# Editing a minibinder against a Streptomyces serine protease

The site on this serine protease, from an unclassified Streptomyces, poses a mixed chemical problem. Alanines, valines, glycines and prolines lie beside tryptophans and charged residues, often in loops whose backbone offers hydrogen bonds. A binder has to cover the nonpolar surface while compensating the polar groups for the water they lose.

Target sequence: MLGMAGAASASEATDADRTAQVVESATGTGAVARAPGKGVSVPPSAAGAVKARTADGGSVSIGLPQTKNVPGAKAGRGTTVYPGAAPSTDLAVQATPEGGVRALAVLKDKTAPREQRYAIGLPDGTRLVKAGTGAVAAVGRDGKVLGAFAAPWAKGADGRELPTDYRIEGNVLVQSVQTTGSTAFPVVADPWYDPPRGKAGTPSSASPARARTGRSTELRAEPWPALRPSAPEP

Starting minibinder, 80 residues: RTDAEIQQALILSISSPESVRKLLTKIANIPDNPYADEIREYLKAGGKDSQALQKGERFLLDVAFEPALLKGIEEILKAQ

Predicted structure:
């Protein structure tokens, strides 16, 4: 039974496994959710979009920078890989323990595109606003921050950070990554989107006392255990 | 000032990993902050690379959506 099932997909599974290993090494072992955040949707193929929640109960969509509609393959600890979905580039998506997502580009060599374009779907009246660190907030019509893309990063295979920045073109988030002749490929780069979490646990007026007191022993099981990014994960 | 204005002021005031850490140090001391322990663990771990910056920015987003913290956040921002 086992030998028959594996033969048809062996080379594709191997490619996706290698890419997931590269990505998970770059993002860290605690970056991939054991249980995906609520409202996170990973597209079955590269032409689809990643979906995540916004604070107002709506959603954001993140279009991948694909030129080829490659089927997604799950690999590693839960990374979805779209091998070869762009020139010299694999694409990947991770749901994070914090209820957000990473949309990742793995630039395999110097011929990969230096800019990655992510088409962002936003609730009506919502716009992207860049902060001084390069983080990009999604700001609704009433001025509320509905979610944010963390400051961009890019890392070579030697663990060295590469210069990178966001540019906003309407609702397209453009990430540039600067490489040189000494860059250690593959390079991993990502937008990391988070919705705000904003609540200490539950609706306060309806909470059973036990659920609130269980907080001392089950804080890590609450929707916000990932809000301790430094203690268990470094 | 509205809650939305305080939120924007906090999120858009960041300019560096150091400014994020400086803000979080003060925010962790707001009384009854449900993120205080997690923020202190993050600060203790240190780090100035881009991934450490990203983690700090997540905390700023989270505290901006805690209504009970917004008055303390506004006071911190005014003192700067």
């Amino acid at each position: 039974m086992l030998g028959m099932a594996g033969a048809a997909s062996a080379s594709e599974a191997t490619d996706a496994d290698r890419t997931a290993q590269v990505v998970e090494s770059a993002t860290g072992t605690g970056a991939v959710a054991r249980a995906p955040g609520k409202g996170v949707s990973v597209p079955p193929s590269a032409a689809g979009a990643v979906k995540a929640r916004t604070a107002d109960g709506g959603s954001v969509s993140i279009g991948l920078p694909q030129t080829k509609n490659v089927p997604g393959a799950k690999a590693g600890r839960g990374t979805t890989v779209y091998p070869g979905a762009a020139p010299s580039t694999d694409l990947a998506v991770q749901a994070t323990p914090e209820g957000g997502v990473r949309a990742l580009a793995v630039l395999k060599d110097k011929t990969a595109p230096r800019e990655q374009r992510y088409a962002i779907g936003l609730p009506d009246g919502t716009r992207l606003v860049k902060a001084g660190t390069g983080a990009v907030a999604a700001v609704g019509r009433d001025g509320k921050v509905l979610g944010a893309f963390a400051a961009p990063w890019a890392k070579g295979a030697d663990g060295r950070e590469l210069p990178t920045d966001y540019r906003i073109e309407g609702n397209v988030l453009v990430q540039s990554v600067q490489t040189t002749g000494s860059t250690a490929f593959p390079v991993v780069a990502d937008p990391w989107y988070d919705p705000p979490r904003g609540k200490a646990g539950t609706p306060s007026s309806a909470s059973p006392a036990r659920a609130r007191t269980g907080r001392s022993t089950e804080l890590r099981a609450e929707p916000w255990p990932a809000l301790r990014p430094s203690a268990p994960e470094p | 000032r509205t809650d939305a204005e305080i939120q924007q002021a906090l999120i858009l005031s960041i300019s560096s990993p150091e400014s994020v850490r400086k803000l979080l140090t003060k925010i962790a001391n707001i009384p009854d902050n449900p993120y205080a322990d997690e923020i202190r663990e993050y600060l203790k771990a240190g780090g100035k690379d881009s991934q450490a910056l990203q983690k700090g920015e997540r905390f700023l987003l989270d505290v901006a959506f805690e209504p009970a913290l917004l008055k303390g956040i506004e006071e911190i921002l005014k003192a700067q």

All structures and outcomes here are computed predictions, with no laboratory measurement behind them.

At the start, the binder's helix 1 lies against target V129, A131 and G143, while its helix 4 runs from target A151 and W192 toward P196 and R197. Each variant is made from the best design so far, called the reference, and compared with it.

## F65K

According to the prediction, the F65K variant binds far worse than the reference. Binder F65, on helix 4, rests against target A55, V145 and P196. Lysine puts a charge among these nonpolar neighbours, a plausible reason for the loss, although the variant cannot be placed reliably enough to read its contacts. F65 stays.

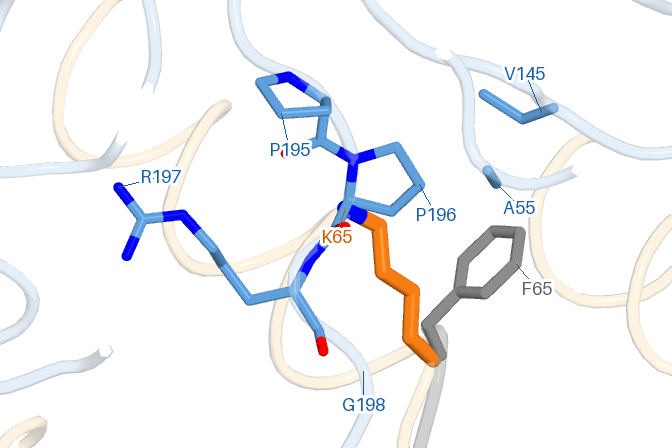
F65K laid onto the earlier pose, with the old side chain gray, the new one orange, and target residues including A55, V145 and P196 blue. Each close-up shows one of several predicted models, with close polar atoms joined by dashes; the discussion ignores those that don't recur across predictions.

## L61M

For L61M, the predicted outcome is a loss of affinity. Binder L61, on helix 4, touches target D194 and P196. Methionine keeps P196 and exchanges D194 for V145, G147 and A148 as the binder shifts. Broader contact need not mean better fit, and the flexible chain may seat the helix less well than branched leucine. The edit is dropped.

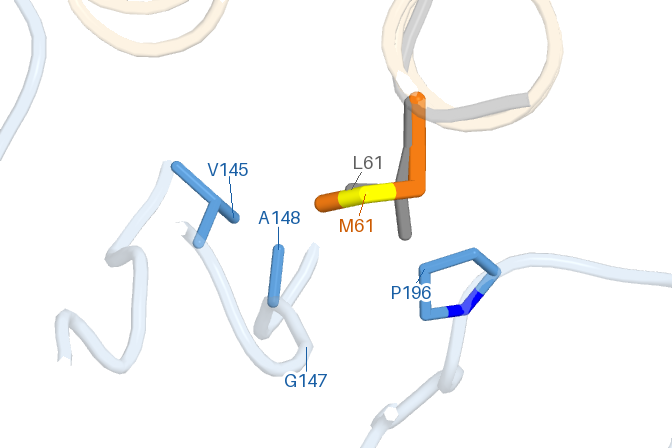
L61M beside target V145, G147, A148 and P196, with the old binder laid onto the new pose.

## L61R

With L61R introduced, the modelled affinity falls steeply. Where leucine lies against target D194 and P196, arginine yields no dependable binding arrangement. Pairing with D194 might look attractive, but the long, charged side chain probably fits this spot poorly. Leucine remains.

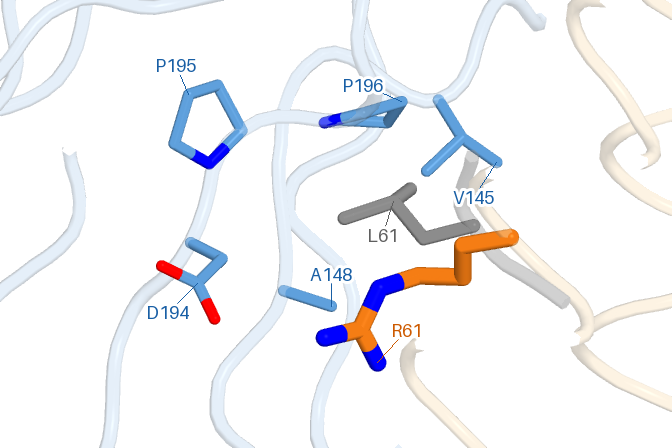
L61R with target V145, A148, D194 and P196.

## I11F

If I11F is made, binding is expected to be better. Binder I11, on helix 1, only grazes target A131, A137 and V145, whereas phenylalanine settles onto A131, A135, V136 and A137. The small alanines on these strands seem to leave room for a broad ring to bury nonpolar surface. I11F joins the reference.

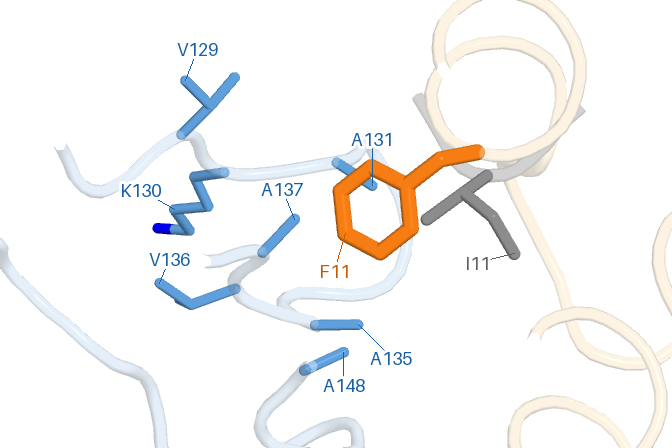
I11F with target A131, A135, V136 and A137.

## Q8K

The prediction has Q8K binding about as well as the reference. Binder Q8, on helix 1, touches target G143 and hydrogen-bonds to its backbone, while lysine merely brushes G143 and V145. That hydrogen bond appears dispensable, at least when lysine is the replacement. With nothing gained, Q8 stays.

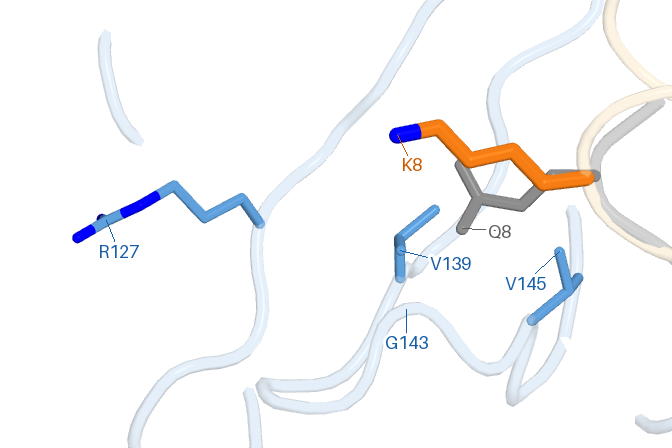
Q8K with target R127, V139, G143 and V145.

## L61Y

The computed result of L61Y is a large loss of affinity. In the current reference, binder L61 contacts target A148, D194, P195 and P196. Tyrosine keeps A148 and hydrogen-bonds to the D194 backbone, but leaves the prolines. The binder shifts, and its D62 loses a hydrogen bond to target R197 while its F65 leaves target A55. Accommodating the ring apparently disturbs the helix. The edit is discarded.

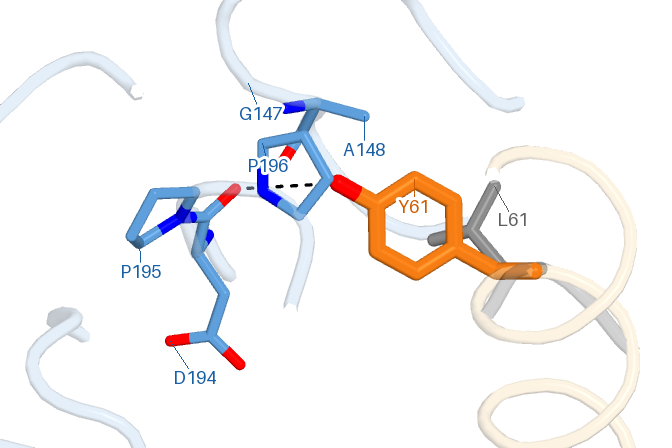
L61Y near target A148, D194, P195 and P196, with the old binder laid onto the new pose.

## A64M

With A64M in place, predicted affinity rises. Binder A64, on helix 4, makes no consistent contact with the target, but methionine reaches target V145. The longer nonpolar side chain probably covers surface that alanine is too short to reach. The reference now carries I11F/A64M.

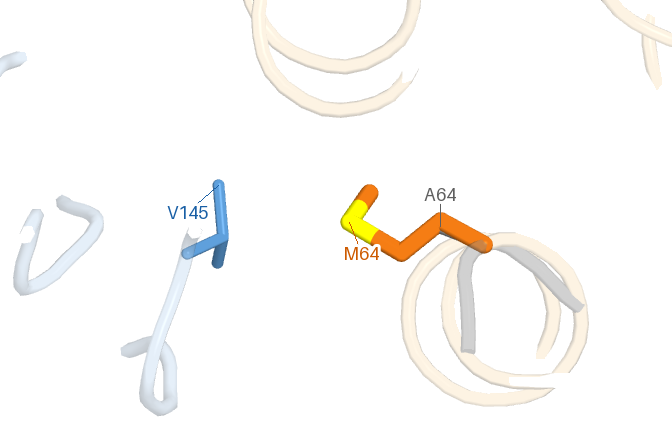
A64M beside target V145, with the old binder laid onto the new pose.

## F11T

If F11T is made, binding is expected to be far poorer. The binder gives up the ring that covers target A131, A135, V136 and A137, and no trustworthy placement emerges. Threonine is small, polar and branched near the backbone. Together with isoleucine's marginal contact, this suggests that the position needs nonpolar reach. F11 is retained.

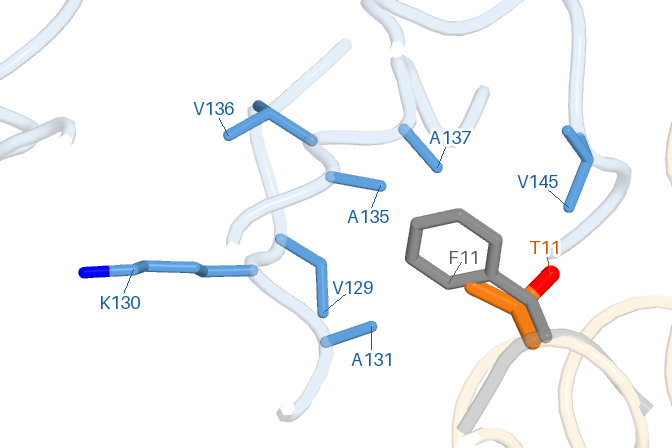
F11T laid onto the earlier pose, near target A131, A135, V136 and A137.

## R58K

According to the prediction, R58K binds better than the reference. Binder R58, on helix 4, touches target E98, forms a salt bridge with D194 and hydrogen-bonds to the P195 backbone, but also sits against the positively charged R197. Lysine keeps the salt bridge, lies against target W192 and hydrogen-bonds to its backbone.

The binder shifts as well. Its Q51 and Q54 gain hydrogen bonds to target R102 and P152 respectively, its K55 meets target W192, and its D49 moves away from the like-charged target E161, although some packing by binder Q8 and S50 is lost. Reduced repulsion and the new seating may both contribute. The reference becomes I11F/R58K/A64M.

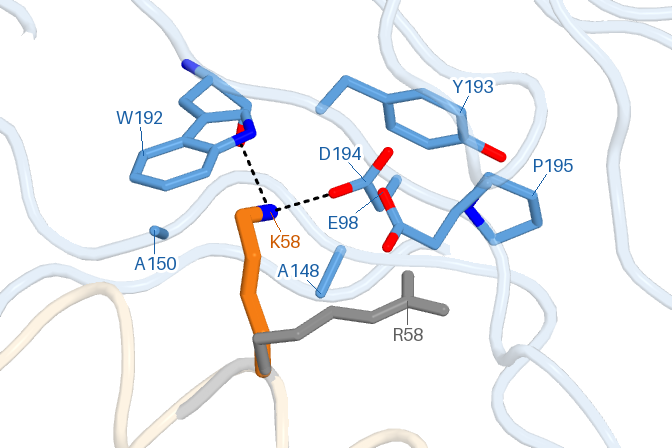
R58K with target E98, W192, D194 and P195.

## L61Y on the I11F/R58K/A64M background

For L61Y in this setting, the predicted outcome is again a large loss. Tyrosine keeps leucine's contacts with target G147, A148, P195 and P196, and adds hydrogen bonds to the A148 and D194 backbones. Yet the binder moves, breaking the hydrogen bond from its Q7 to target V145 and the salt bridge from its E38 to target R197. The local gains seem to be outweighed by distant losses, and L61 stays.

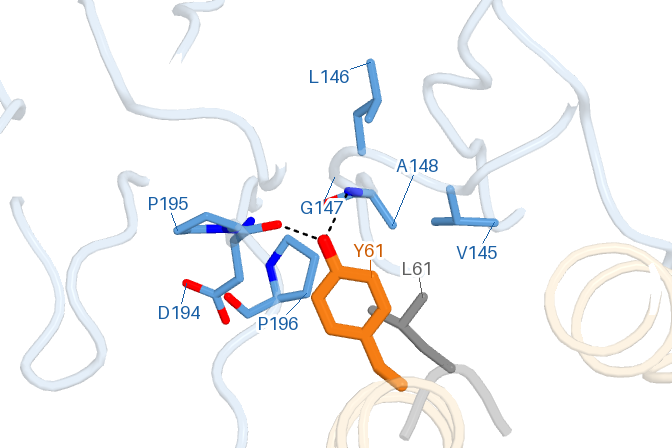
L61Y with target G147, A148, D194, P195 and P196.

## E57D

With E57D introduced, computed affinity drops sharply. Binder E57, on helix 4, rests on target A151 and hydrogen-bonds to its backbone and to T133. Aspartate keeps only the backbone bond, and the binder shifts, losing its hydrogen bonds to target R102 and P152. Since the charge is unchanged, the shorter reach is the likely cause. E57 is kept.

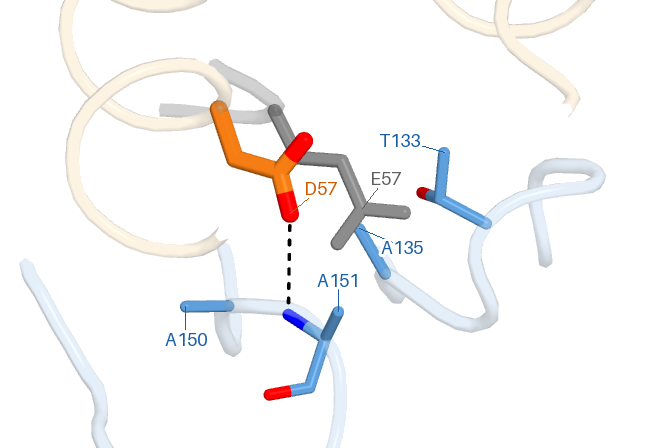
E57D with target T133, A135, A150 and A151.

## E57K

If E57K is made, binding is predicted to be much weaker. The variant has no reliable position on the target, so its contacts are unknown. Glutamate can accept hydrogen bonds from target T133 and the A151 backbone, whereas lysine's charged tip only donates them. Taken with E57D, this points to a need for both length and an acceptor. The reference is unchanged.

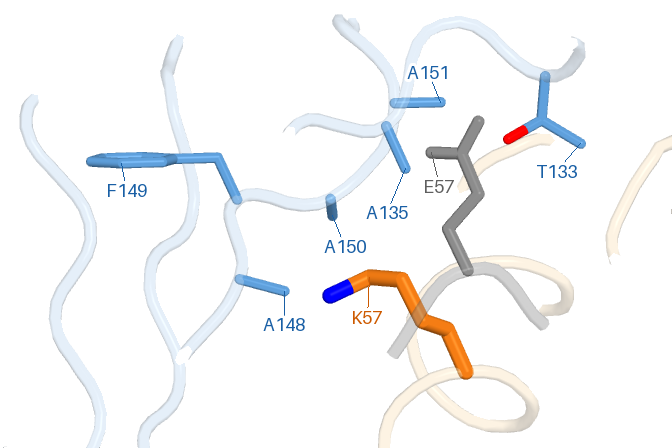
E57K with target T133, A148, F149 and A151.

## D62E

The prediction puts D62E far below the reference in binding. Binder D62, on helix 4, holds target R197 through packing, a salt bridge and a hydrogen bond to its backbone. Glutamate keeps only the salt bridge and reaches target W224. As the binder shifts, helix 1 loses hydrogen bonds to target G143 and V145. Here the shorter acid seems to set the better spacing, and D62 remains.

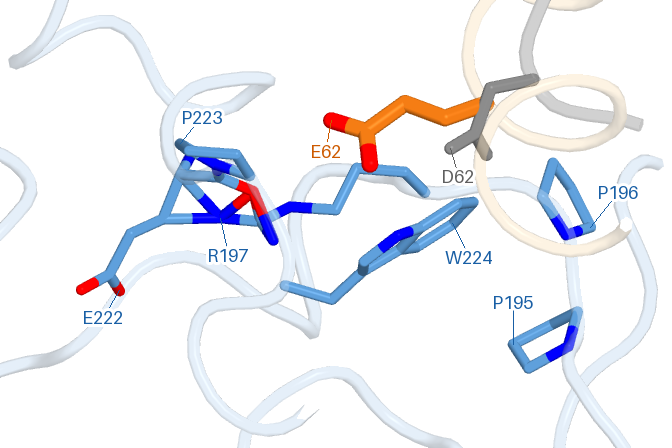
D62E with target P196, R197 and W224.

## Q7Y

The modelled outcome of Q7Y is a large loss of affinity. Binder Q7, on helix 1, hydrogen-bonds to the backbone of target V145, while tyrosine finds no lasting contact. The binder moves and also loses interactions with target R102, P152 and K199. A rigid ring probably cannot put its polar group where the flexible amide does. Q7 stays.

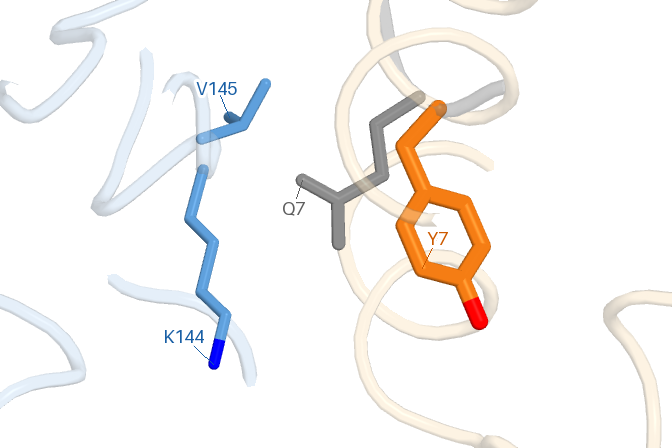
Q7Y with target K144 and V145.

## I14M

With I14M introduced, predicted affinity holds about steady. Binder I14, in a loop, touches target A131 and T133 and forms a backbone-to-backbone hydrogen bond with G132. Methionine preserves the A131 and G132 interactions and trades packing on T133 for a backbone bond. Reliance on the main chain may explain the tolerance. The edit is not carried forward.

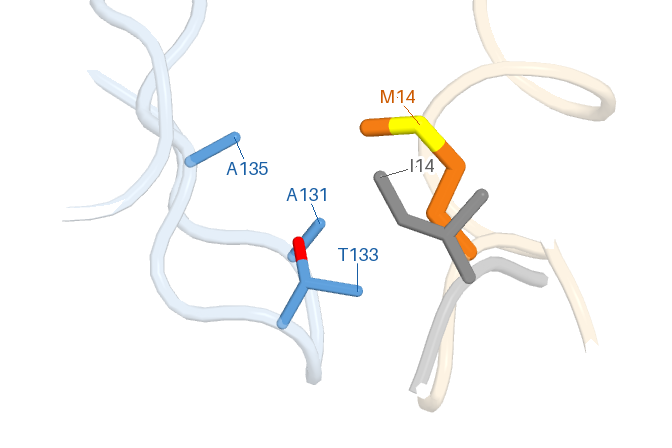
I14M with target A131, T133 and A135.

## Q8D

If Q8D is made, binding is expected to be far poorer. Aspartate loses glutamine's hydrogen bond to target G143 and only skims V139, G143 and V145. The binder shifts, giving up interactions with target K199 and R102. Lysine also lacks the G143 bond yet is tolerated in an earlier reference, so that loss alone is an unlikely explanation. A short, negative side chain may be the difficulty, but the contacts do not settle it. Q8 is kept.

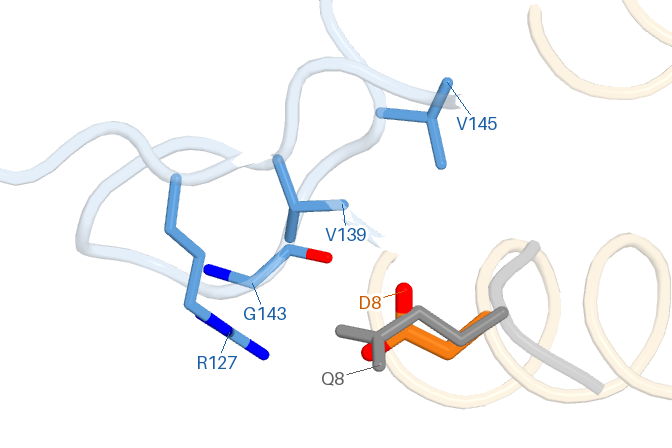
Q8D with target R127, V139, G143 and V145.

## The final design: I11F/R58K/A64M

The best design overall carries I11F/R58K/A64M, each edit a predicted gain at the step where it enters. Its interface is modelled with confidence, and it is predicted to bind far better than the start.

Final sequence: RTDAEIQQALFLSISSPESVRKLLTKIANIPDNPYADEIREYLKAGGKDSQALQKGEKFLLDVMFEPALLKGIEEILKAQ

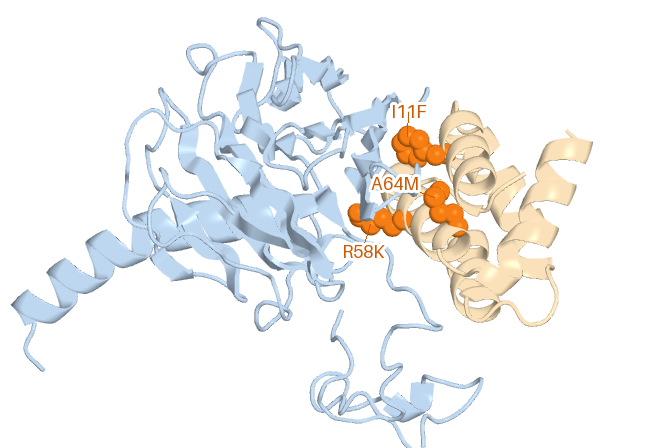
The whole final complex, with the target pale blue, the binder pale orange and the side chains of I11F/R58K/A64M as orange spheres.

## What this target wants from a binder

The predictions favor nonpolar side chains sized to each patch. On the binder, that means an aromatic ring at 11 for the target strands around A131 and A137, leucine at 61 and phenylalanine at 65 around target P196, and methionine at 64 to reach target V145.

Among the polar positions, they favor specific lengths as well as charges: glutamate at 57 for target T133 and A151, aspartate at 62 for target R197, lysine at 58 for target W192 and D194, and glutamine at 7 for the backbone of target V145. Binder position 8 tolerates lysine and position 14 tolerates methionine, with no predicted gain.

The predictions argue against positive charge at binder positions 57, 61 and 65, tyrosine at 7 or 61, methionine at 61, threonine at 11, aspartate at 8, and exchanging one acid for the other at 57 or 62. They favor added contact when the rest of the interface can accommodate it, so each edit is best judged across both helices.